# A minibinder along the strands of a purine nucleoside phosphorylase

A tryptophan near the C-terminal end of the target, purine nucleoside phosphorylase from Burkholderiales, was the most distinctive residue of this site. In the starting model, a strand, a loop and a helix of a 69-residue minibinder all converged on it. Every structure and every effect on binding described here was computed, and none has been checked by experiment.

Target sequence: MRADGCVTATSARACEIQVADCLPVLFADRQGRAVGAAHAGWRGLAAGVLEATLARVCALAGAAPDEIECWLGPCIGPTHFEVGPEVVAAFLGTGAGERSAFHQPSPGGQGRSMLDLAALGRARLHRAGVVALSGNDSSLSWCTRNDPTRYFSYRHRACTGRMAALVWIDPTIAPQSGC

Starting binder: MRTHALADIDDDDFDPVEIREAPGVRAIFLAELDVDADGEVSLDLTPRELRRLRRLVERARREERRRRR

Predicted starting complex, target first:
């Protein structure tokens, strides 16, 4: 079981994420020197999987976090992700951005909350120094459970269905000296 | 380890992801993949796979521009 994501500085080698409802994140150095990919549910976020992957991309690229762009992909959204108090407790003492990812008590009972997984990922990446974030903005169109005609989590719920995201350094576009 | 062959995936299952501030980096999203576990893997892309992925990204950008909205 991997505790961190995939990273590479090798041209024409892709990092691929395979997920159903967890948050996929792609990492790209602004100068194209390294890429990475990781997925995270709430356990992975609490364990720092995004921060660890970012650090590995930075090390390979010789870059600071503010030189890395992160794209967040579709995942379960806050209108469908009810979590219990143990999940809330796992993020006690974190910054306001992470606490605000837990929405008002769930209609389903005391101590339960609706979790905005993408917001939690954005908050962790921002805290780690990433400035360029794109993709999943927590709106309904990014929620895998809200749009069953677009994302696999509803449409083909066979035992093997997943979504994937790939990122790679394209050797035909690499920063060339012109001639 | 490969968990699938890119050649077996329909062109209509790809959505391009543009990493705007990282020239030379490409990304793509697949909405229907026949695998049974979450995870990360690395894949060495063949020249044929690179050409196909590049073409798919370019096609999807042109189609998005034509449809507008």
């Amino acid at each position: 079981m991997r505790a961190d994501g995939c990273v590479t500085a090798t041209s024409a080698r892709a990092c691929e994420i395979q997920v159903a409802d967890c948050l996929p994140v792609l990492f790209a150095d602004r100068q194209g020197r390294a890429v990475g990919a990781a997925h995270a549910g709430w356990r992975g976020l609490a364990a720092g999987v995004l921060e660890a992957t970012l650090a590995r991309v930075c090390a390979l690229a010789g870059a600071a976090p503010d030189e890395i762009e992160c794209w967040l992909g579709p995942c379960i959204g806050p209108t469908h992700f009810e979590v219990g108090p143990e999940v809330v407790a796992a993020f006690l003492g974190t910054g306001a951005g992470e606490r605000s990812a837990f929405h008002q008590p769930s209609p389903g009972g005391q101590g339960r909350s609706m979790l905005d997984l993408a917001a939690l990922g954005r908050a962790r990446l921002h805290r780690a120094g990433v400035v360029a974030l794109s993709g999943n903005d927590s709106s309904l169109s990014w929620c895998t459970r809200n749009d069953p005609t677009r994302y696999f989590s509803y449409r083909h719920r066979a035992c093997t269905g997943r979504m994937a995201a790939l990122v790679w350094i394209d050797p035909t576009i690499a920063p060339q000296s012109g001639c | 380890m490969r968990t699938h062959a890119l050649a077996d995936i329909d062109d209509d299952d790809f959505d391009p992801v543009e990493i705007r501030e990282a020239p030379g980096v490409r990304a793509i999203f697949l909405a229907e993949l026949d695998v049974d576990a979450d995870g990360e893997v690395s894949l060495d892309l063949t020249p044929r796979e690179l050409r196909r992925l590049r073409r798919l990204v370019e096609r999807a950008r042109r189609e998005e521009r034509r449809r507008r909205r």

That tryptophan was target Trp168, surrounded by binder Arg26, Ile28, Leu45 and Leu53. The binder's first strand paired through backbone hydrogen bonds with the target stretch from Arg162 to Trp168, and its second strand paired with the stretch from Ala14 to Gln18. The binder loop leading into the first strand lay against target Arg30, Glu69 and Trp71. Each mutant was made from the running best and compared with it.

## The loops flanking the strands

The first mutant changed binder glycine 24 to arginine, and predicted affinity increased. Glycine had offered only a backbone hydrogen bond to target Asp170. Arginine kept it, added hydrogen bonds to the backbone of target Gly32 and Ile173, and rested against Ile173 and Pro175. A long side chain ending in hydrogen-bond donors suits exposed loop carbonyls, which probably outweighed the loss of contact between binder Thr3 and target Gln18. This mutant became the running best.

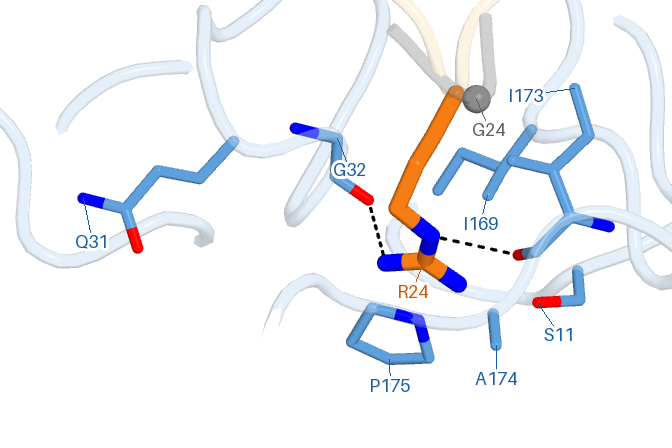
Glycine 24 to arginine near target Gln31, Gly32, Ile173 and Pro175, with the old residue in gray, the new side chain in orange and target residues in blue. These views use one predicted model apiece and draw its polar contacts as dashes; the text goes by what most predictions agree on, which may be fewer bonds.

Replacing leucine 6 and leucine 45, both with phenylalanine, gave a mutant that ranked worse. Binder Leu6 had only grazed target Leu166, whereas both new rings leaned on it, and Phe45 retained the contacts with target Ala12, Ala14 and Trp168. Elsewhere, binder Glu32 no longer rested against target Ser153. These contacts did not clearly explain the decline, and both leucines were kept.

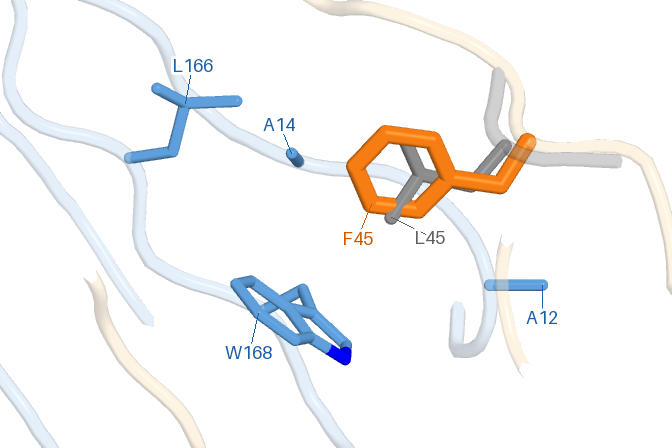
Leucine 45 to phenylalanine beside target Ala12, Ala14, Leu166 and Trp168.

Alanine 22 to leucine was strongly disfavored by the calculation. Alanine had sat against target Arg30, and leucine reached Glu69 as well. However, the backbone hydrogen bonds from binder Arg20 and Glu21 to target Glu69 disappeared, along with a salt bridge from Glu21 to target Arg30. The larger side chain seemed to displace the loop from its polar partners, a loss that new contacts from binder Ile19 to target Leu26 and Trp71 did not repay.

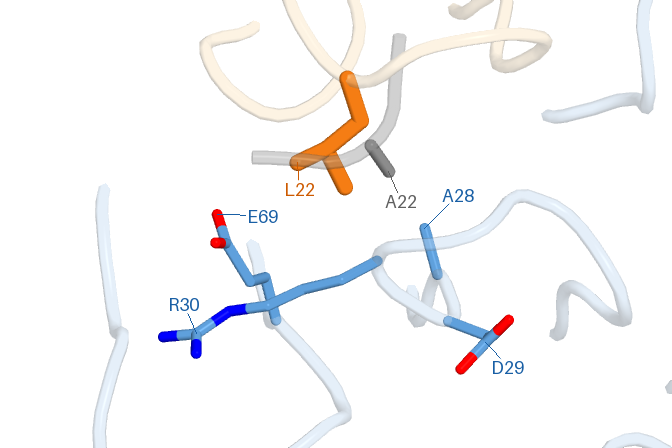
Alanine 22 to leucine with target Ala28, Asp29, Arg30 and Glu69.

Alanine 22 to leucine combined with alanine 31 to glycine ranked far worse. The alanines had touched target Arg30 and Tyr151, respectively, but the mutant could not be placed reliably, so its contacts were unknown. Glycine may have loosened the first strand, although Leu22 had been very costly by itself.

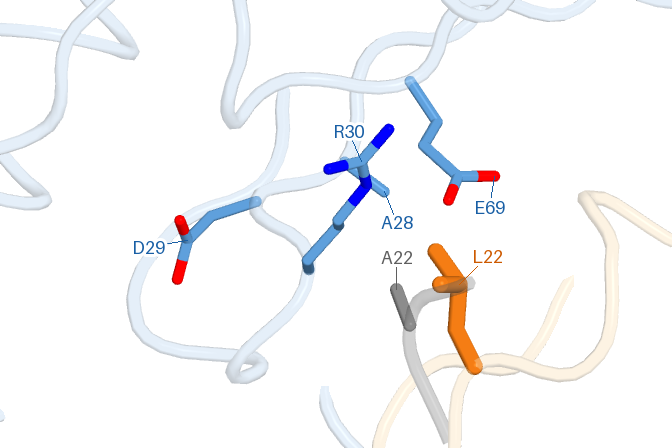
Alanine 22 to leucine in the double mutant, shown with target Arg30 and Glu69.

## The paired strands

Glycine 39 to glutamine with aspartate 44 to proline left predicted affinity about the same. In the second strand, Gln39 preserved the backbone pairing with target Gln18 and added a side-chain hydrogen bond to it. Pro44 touched target Arg13 but gave up the aspartate's salt bridge. Binder Ser42 gained a hydrogen bond to that arginine, while Val41 lost its packing against target Glu16. Gains and losses may have cancelled, and neither replacement was carried forward.

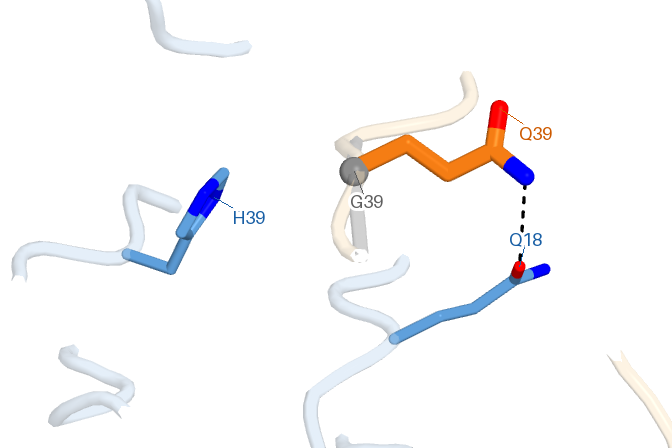
Glycine 39 to glutamine next to target Gln18 and His39.

With valine 25 to glutamate and glutamate 40 to glutamine, the binder was predicted to bind far more weakly. Val25 had nestled against target Ala28 and Val35, while Glu40 had touched target Cys6 and Ala38 and hydrogen-bonded to His39. No trustworthy arrangement of the complex emerged. A charge on the nonpolar patch was a plausible cause, but so was altered bonding to His39, and the pair could not be separated.

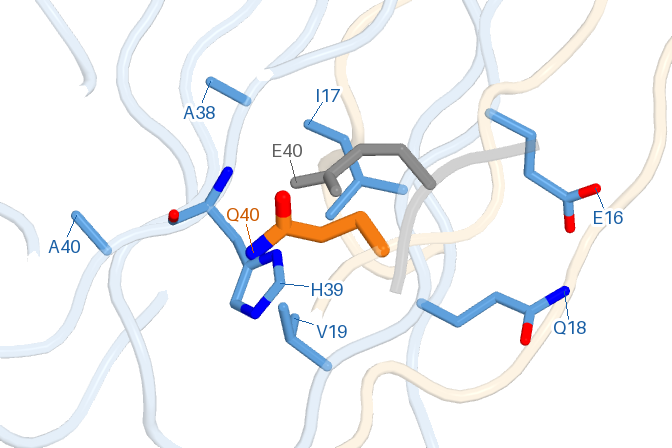
Glutamate 40 to glutamine, with the mutant laid onto the earlier design's pose near target Gln18, Ala38 and His39.

Predicted affinity decreased sharply for arginine 2 to asparagine together with leucine 30 to tyrosine. Asn2 had no lasting contact to replace the arginine's salt bridge with target Glu16. Tyr30 kept the backbone bond to target Ala164 but lost leucine's side-chain contacts with Ala164 and Leu166. Further along the strand, binder Leu33 lost its backbone pairing with target Arg162. The ring may have fitted poorly here, though the missing salt bridge could also have mattered.

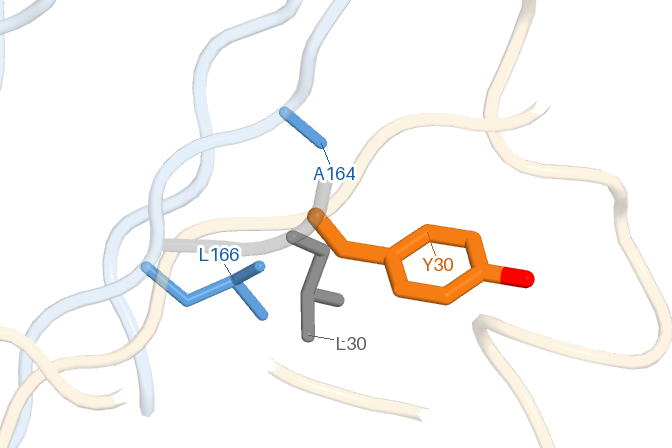
Leucine 30 to tyrosine by target Ala164 and Leu166.

## The helix over Trp168 and the surface around Tyr151

Leucine 53 to tryptophan was predicted to destabilize the complex severely. From the binder's helix, leucine had covered target Trp168, whereas tryptophan found no steady partner and the binder shifted. Its N-terminus gained contacts with target Gly5, Cys6 and Glu16, but binder Gly39 lost its pairing with target Gln18, and binder Asp38 its salt bridge with target Arg162. The indole was probably too large for the space that leucine had filled.

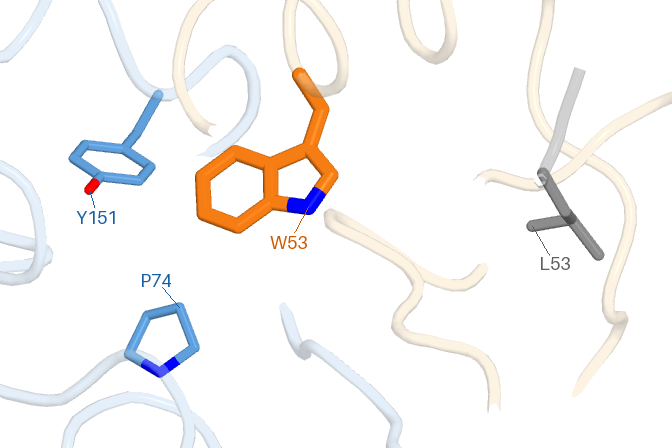
Leucine 53 to tryptophan, with the old binder laid onto the new pose and target Pro74 and Tyr151 drawn.

The mutant carrying glutamate 32 to arginine and leucine 53 to valine ranked worse. Glu32 had hydrogen-bonded to the backbone and side chain of target Ser153, and arginine exchanged those bonds for a contact with target Cys159. The shorter Val53 still reached target Trp168. Binder Glu40 also lost its bond to the backbone of target His39. Either the lost hydrogen bonds or a looser fit under the helix could have been responsible.

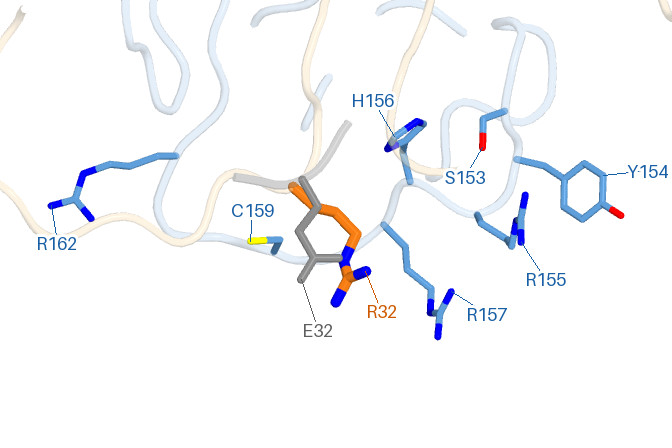
Glutamate 32 to arginine among target Ser153, His156, Cys159 and Arg162.

Phenylalanine 29 to histidine with glutamate 32 to asparagine was favored by the calculation. His29 stayed among target Trp71, Pro74, Tyr151 and Met163, though it lacked phenylalanine's reach to Ala164 and Ala165. Asn32 gave up the hydrogen bonds to target Ser153 but still touched it, met Thr160, hydrogen-bonded to His156 and paired its backbone with Arg162. This extension of the strand pairing was a plausible source of the gain, but neither replacement was tested alone. Both joined Arg24 in the new running best.

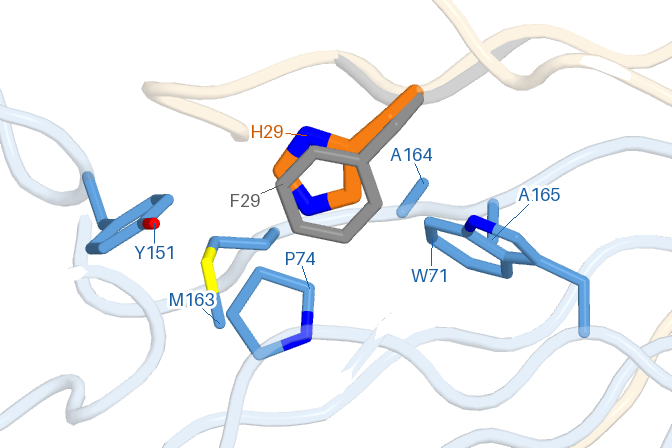
Phenylalanine 29 to histidine amid target Trp71, Pro74, Tyr151 and Met163.

## The loop contacts at Glu69 and Ala12

Alanine 22 to leucine, made on this new background, decreased predicted affinity. Leucine again added target Glu69 to alanine's contact with Arg30, and binder Glu21 again lost its backbone hydrogen bond to Glu69. This time binder Arg20 formed a salt bridge with Glu69, and binder Asn32 gained a backbone bond with target Tyr151. Those additions may explain why the penalty was smaller than before, but Ala22 stayed.

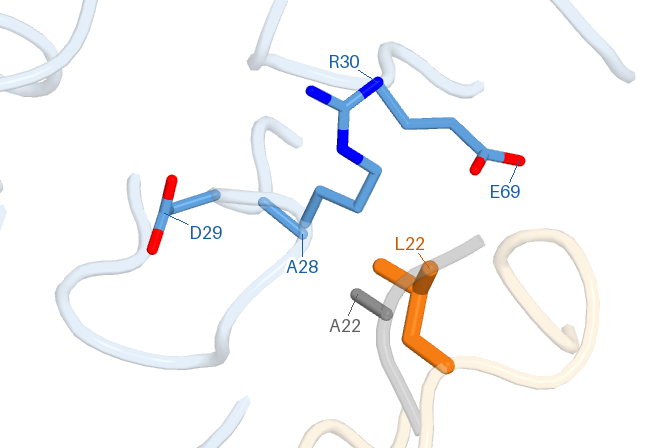
Alanine 22 to leucine on the updated binder, near target Ala28, Arg30 and Glu69.

Alanine 37 to lysine plus leucine 45 to asparagine ranked far worse. Ala37 had only brushed target Gln18 and Arg162, and lysine held no persistent contact. Leu45 had paired with the backbone of target Ala12 and lain against Ala12, Ala14 and Trp168, whereas asparagine merely skimmed Arg13. Binder Leu33 and Val35 also came away from target Gln18. Removing a hydrophobic anchor looked like the likelier cause, although a contribution from the lysine was not excluded.

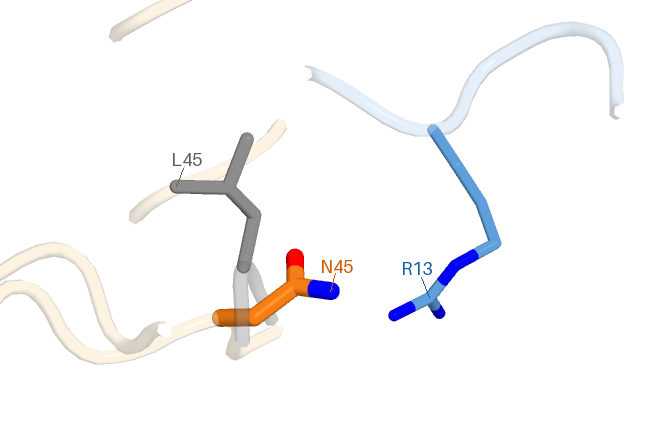
Leucine 45 to asparagine near target Arg13, with the old binder laid onto the new pose.

## Along the target strand from Met163 to Trp168

The calculation was essentially indifferent to arginine 26 to lysine with serine 42 to valine. Lys26 retained the backbone bond to target Trp168 and the contacts with Trp168 and Asp170, but not the salt bridge to Asp170. Val42 touched target Cys6 in addition to Arg13, while binder Val41 lost its side-chain contact with target Glu16. The salt bridge was apparently either dispensable or compensated, and the running best was unchanged.

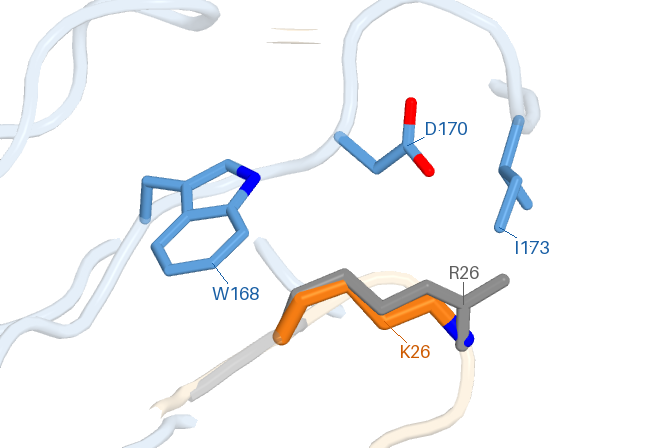
Arginine 26 to lysine alongside target Trp168, Asp170 and Ile173.

A mutant with alanine 22 to leucine and leucine 30 to serine was predicted to bind much more weakly. Leu22 touched target Glu69 in place of Arg30, and binder Arg20 and Glu21 lost their backbone bonds to Glu69 as the loop's contacts rearranged. Ser30 kept its backbone pairing with target Ala164 but lacked leucine's packing there. The fall exceeded that for Leu22 alone on this background, suggesting that the small polar serine added a cost.

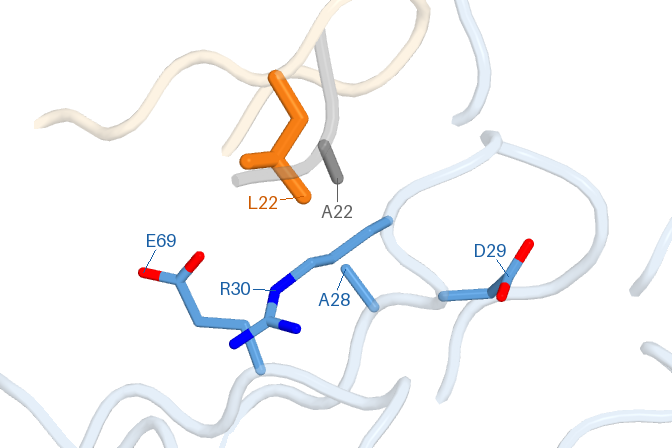
Alanine 22 to leucine in the mutant that also carried Ser30, with target Arg30 and Glu69.

Histidine 29 to tyrosine with serine 42 to isoleucine ranked about level with the running best and was not retained. Tyr29 kept contact with target Pro74, Tyr151 and Met163, and traded Trp71 for Ala164 and Ala165. Ile42, like valine before it, reached target Cys6 as well as Arg13. The surface facing binder position 29 thus seemed to accept several kinds of aromatic ring.

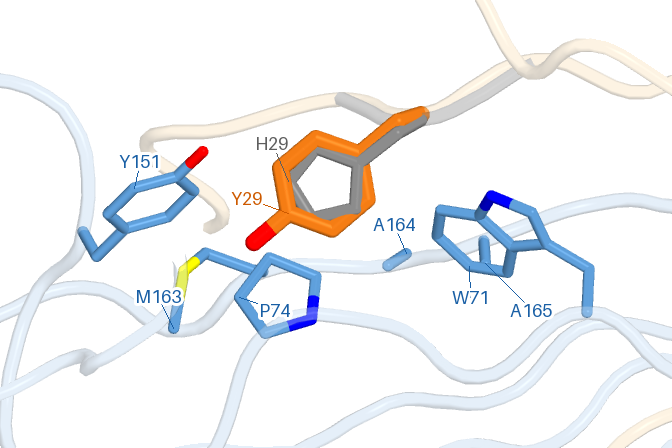
Histidine 29 to tyrosine with target Trp71, Pro74, Tyr151, Met163, Ala164 and Ala165.

Leucine 6 to glycine was disfavored by the calculation. Leucine's marginal contact with target Leu166 vanished, as did the salt bridge from binder Asp13 to target Arg155 and the contact of binder Leu33 with target Gln18. So slight a direct contact hardly explained the outcome. Glycine may instead have made the N-terminal loop more mobile and unsettled other parts of the binder.

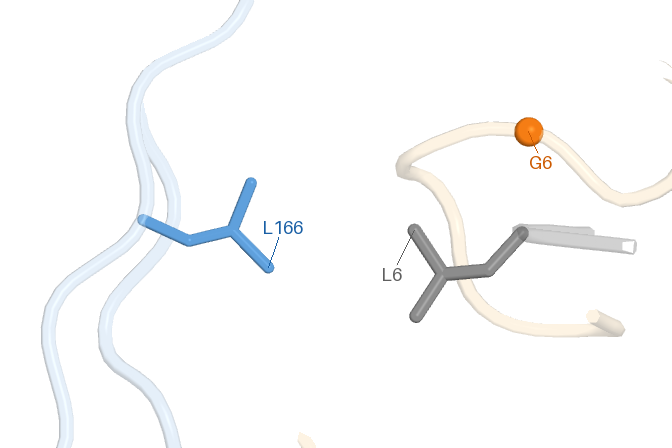
Leucine 6 to glycine near target Leu166.

Isoleucine 28 to lysine was predicted to destabilize the complex greatly. In the middle of the first strand, Ile28 had paired with the backbone of target Leu166 and pressed against Trp168. The lysine mutant yielded no dependable model of the complex. Exchanging a branched, strand-favoring hydrophobic residue for a flexible charged one probably disrupted the nonpolar cluster around the tryptophan.

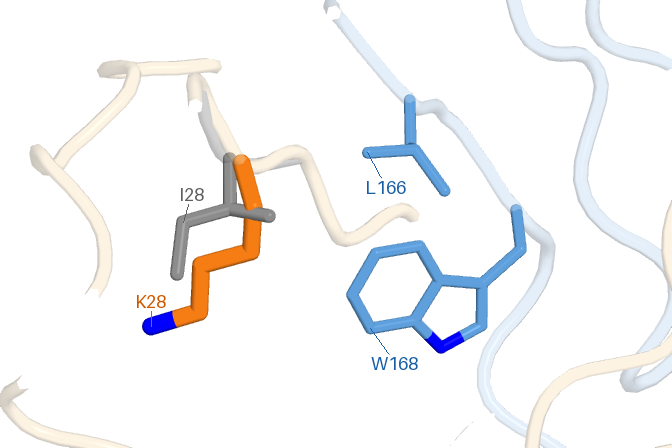
Isoleucine 28 to lysine, shown with target Leu166 and Trp168.

## The whole interface

The best design overall carried glycine 24 to arginine, phenylalanine 29 to histidine and glutamate 32 to asparagine. It ranked better than the start, and its interface was predicted with confidence.

Final binder: MRTHALADIDDDDFDPVEIREAPRVRAIHLANLDVDADGEVSLDLTPRELRRLRRLVERARREERRRRR

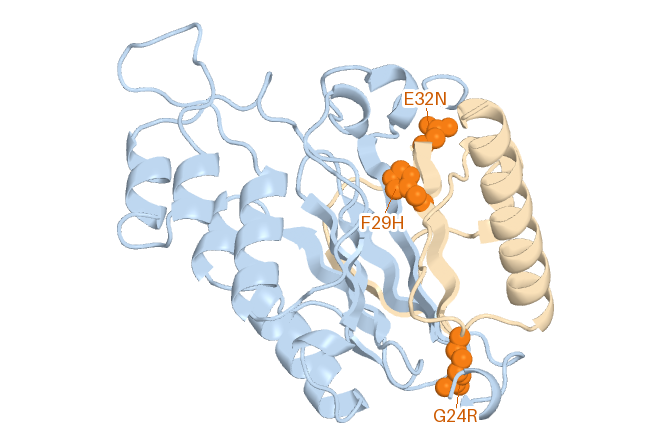
The whole final complex, with the target in pale blue, the binder in pale orange and the side chains that differ from the start as orange spheres.

The predictions favored a binder that paired its strands with the target's backbone and surrounded target Trp168 with medium-sized aliphatic side chains, here Ile28, Leu45 and Leu53. Nonpolar binder Val25 and Leu30, and Glu40 at target His39, also appeared worth keeping, though they were changed only in double mutants. At the edges, the calculation favored arginine at binder position 24 to reach the backbone of target loops. It also favored Asn32, beside target His156 and Arg162, in combination with His29. Position 29 appeared to accommodate different aromatic rings, and paired replacements involving positions 26, 39, 42 and 44 made little difference.

The calculation argued against leucine at binder position 22, where alanine left the loop's bonds to target Glu69 intact, and against tryptophan at 53, lysine at 28 and glycine at 6. Less directly, the double mutants warned against a charge at 25, tyrosine or serine at 30, and asparagine or phenylalanine at 45. Added bulk was generally disfavored when it came at the expense of existing backbone hydrogen bonds.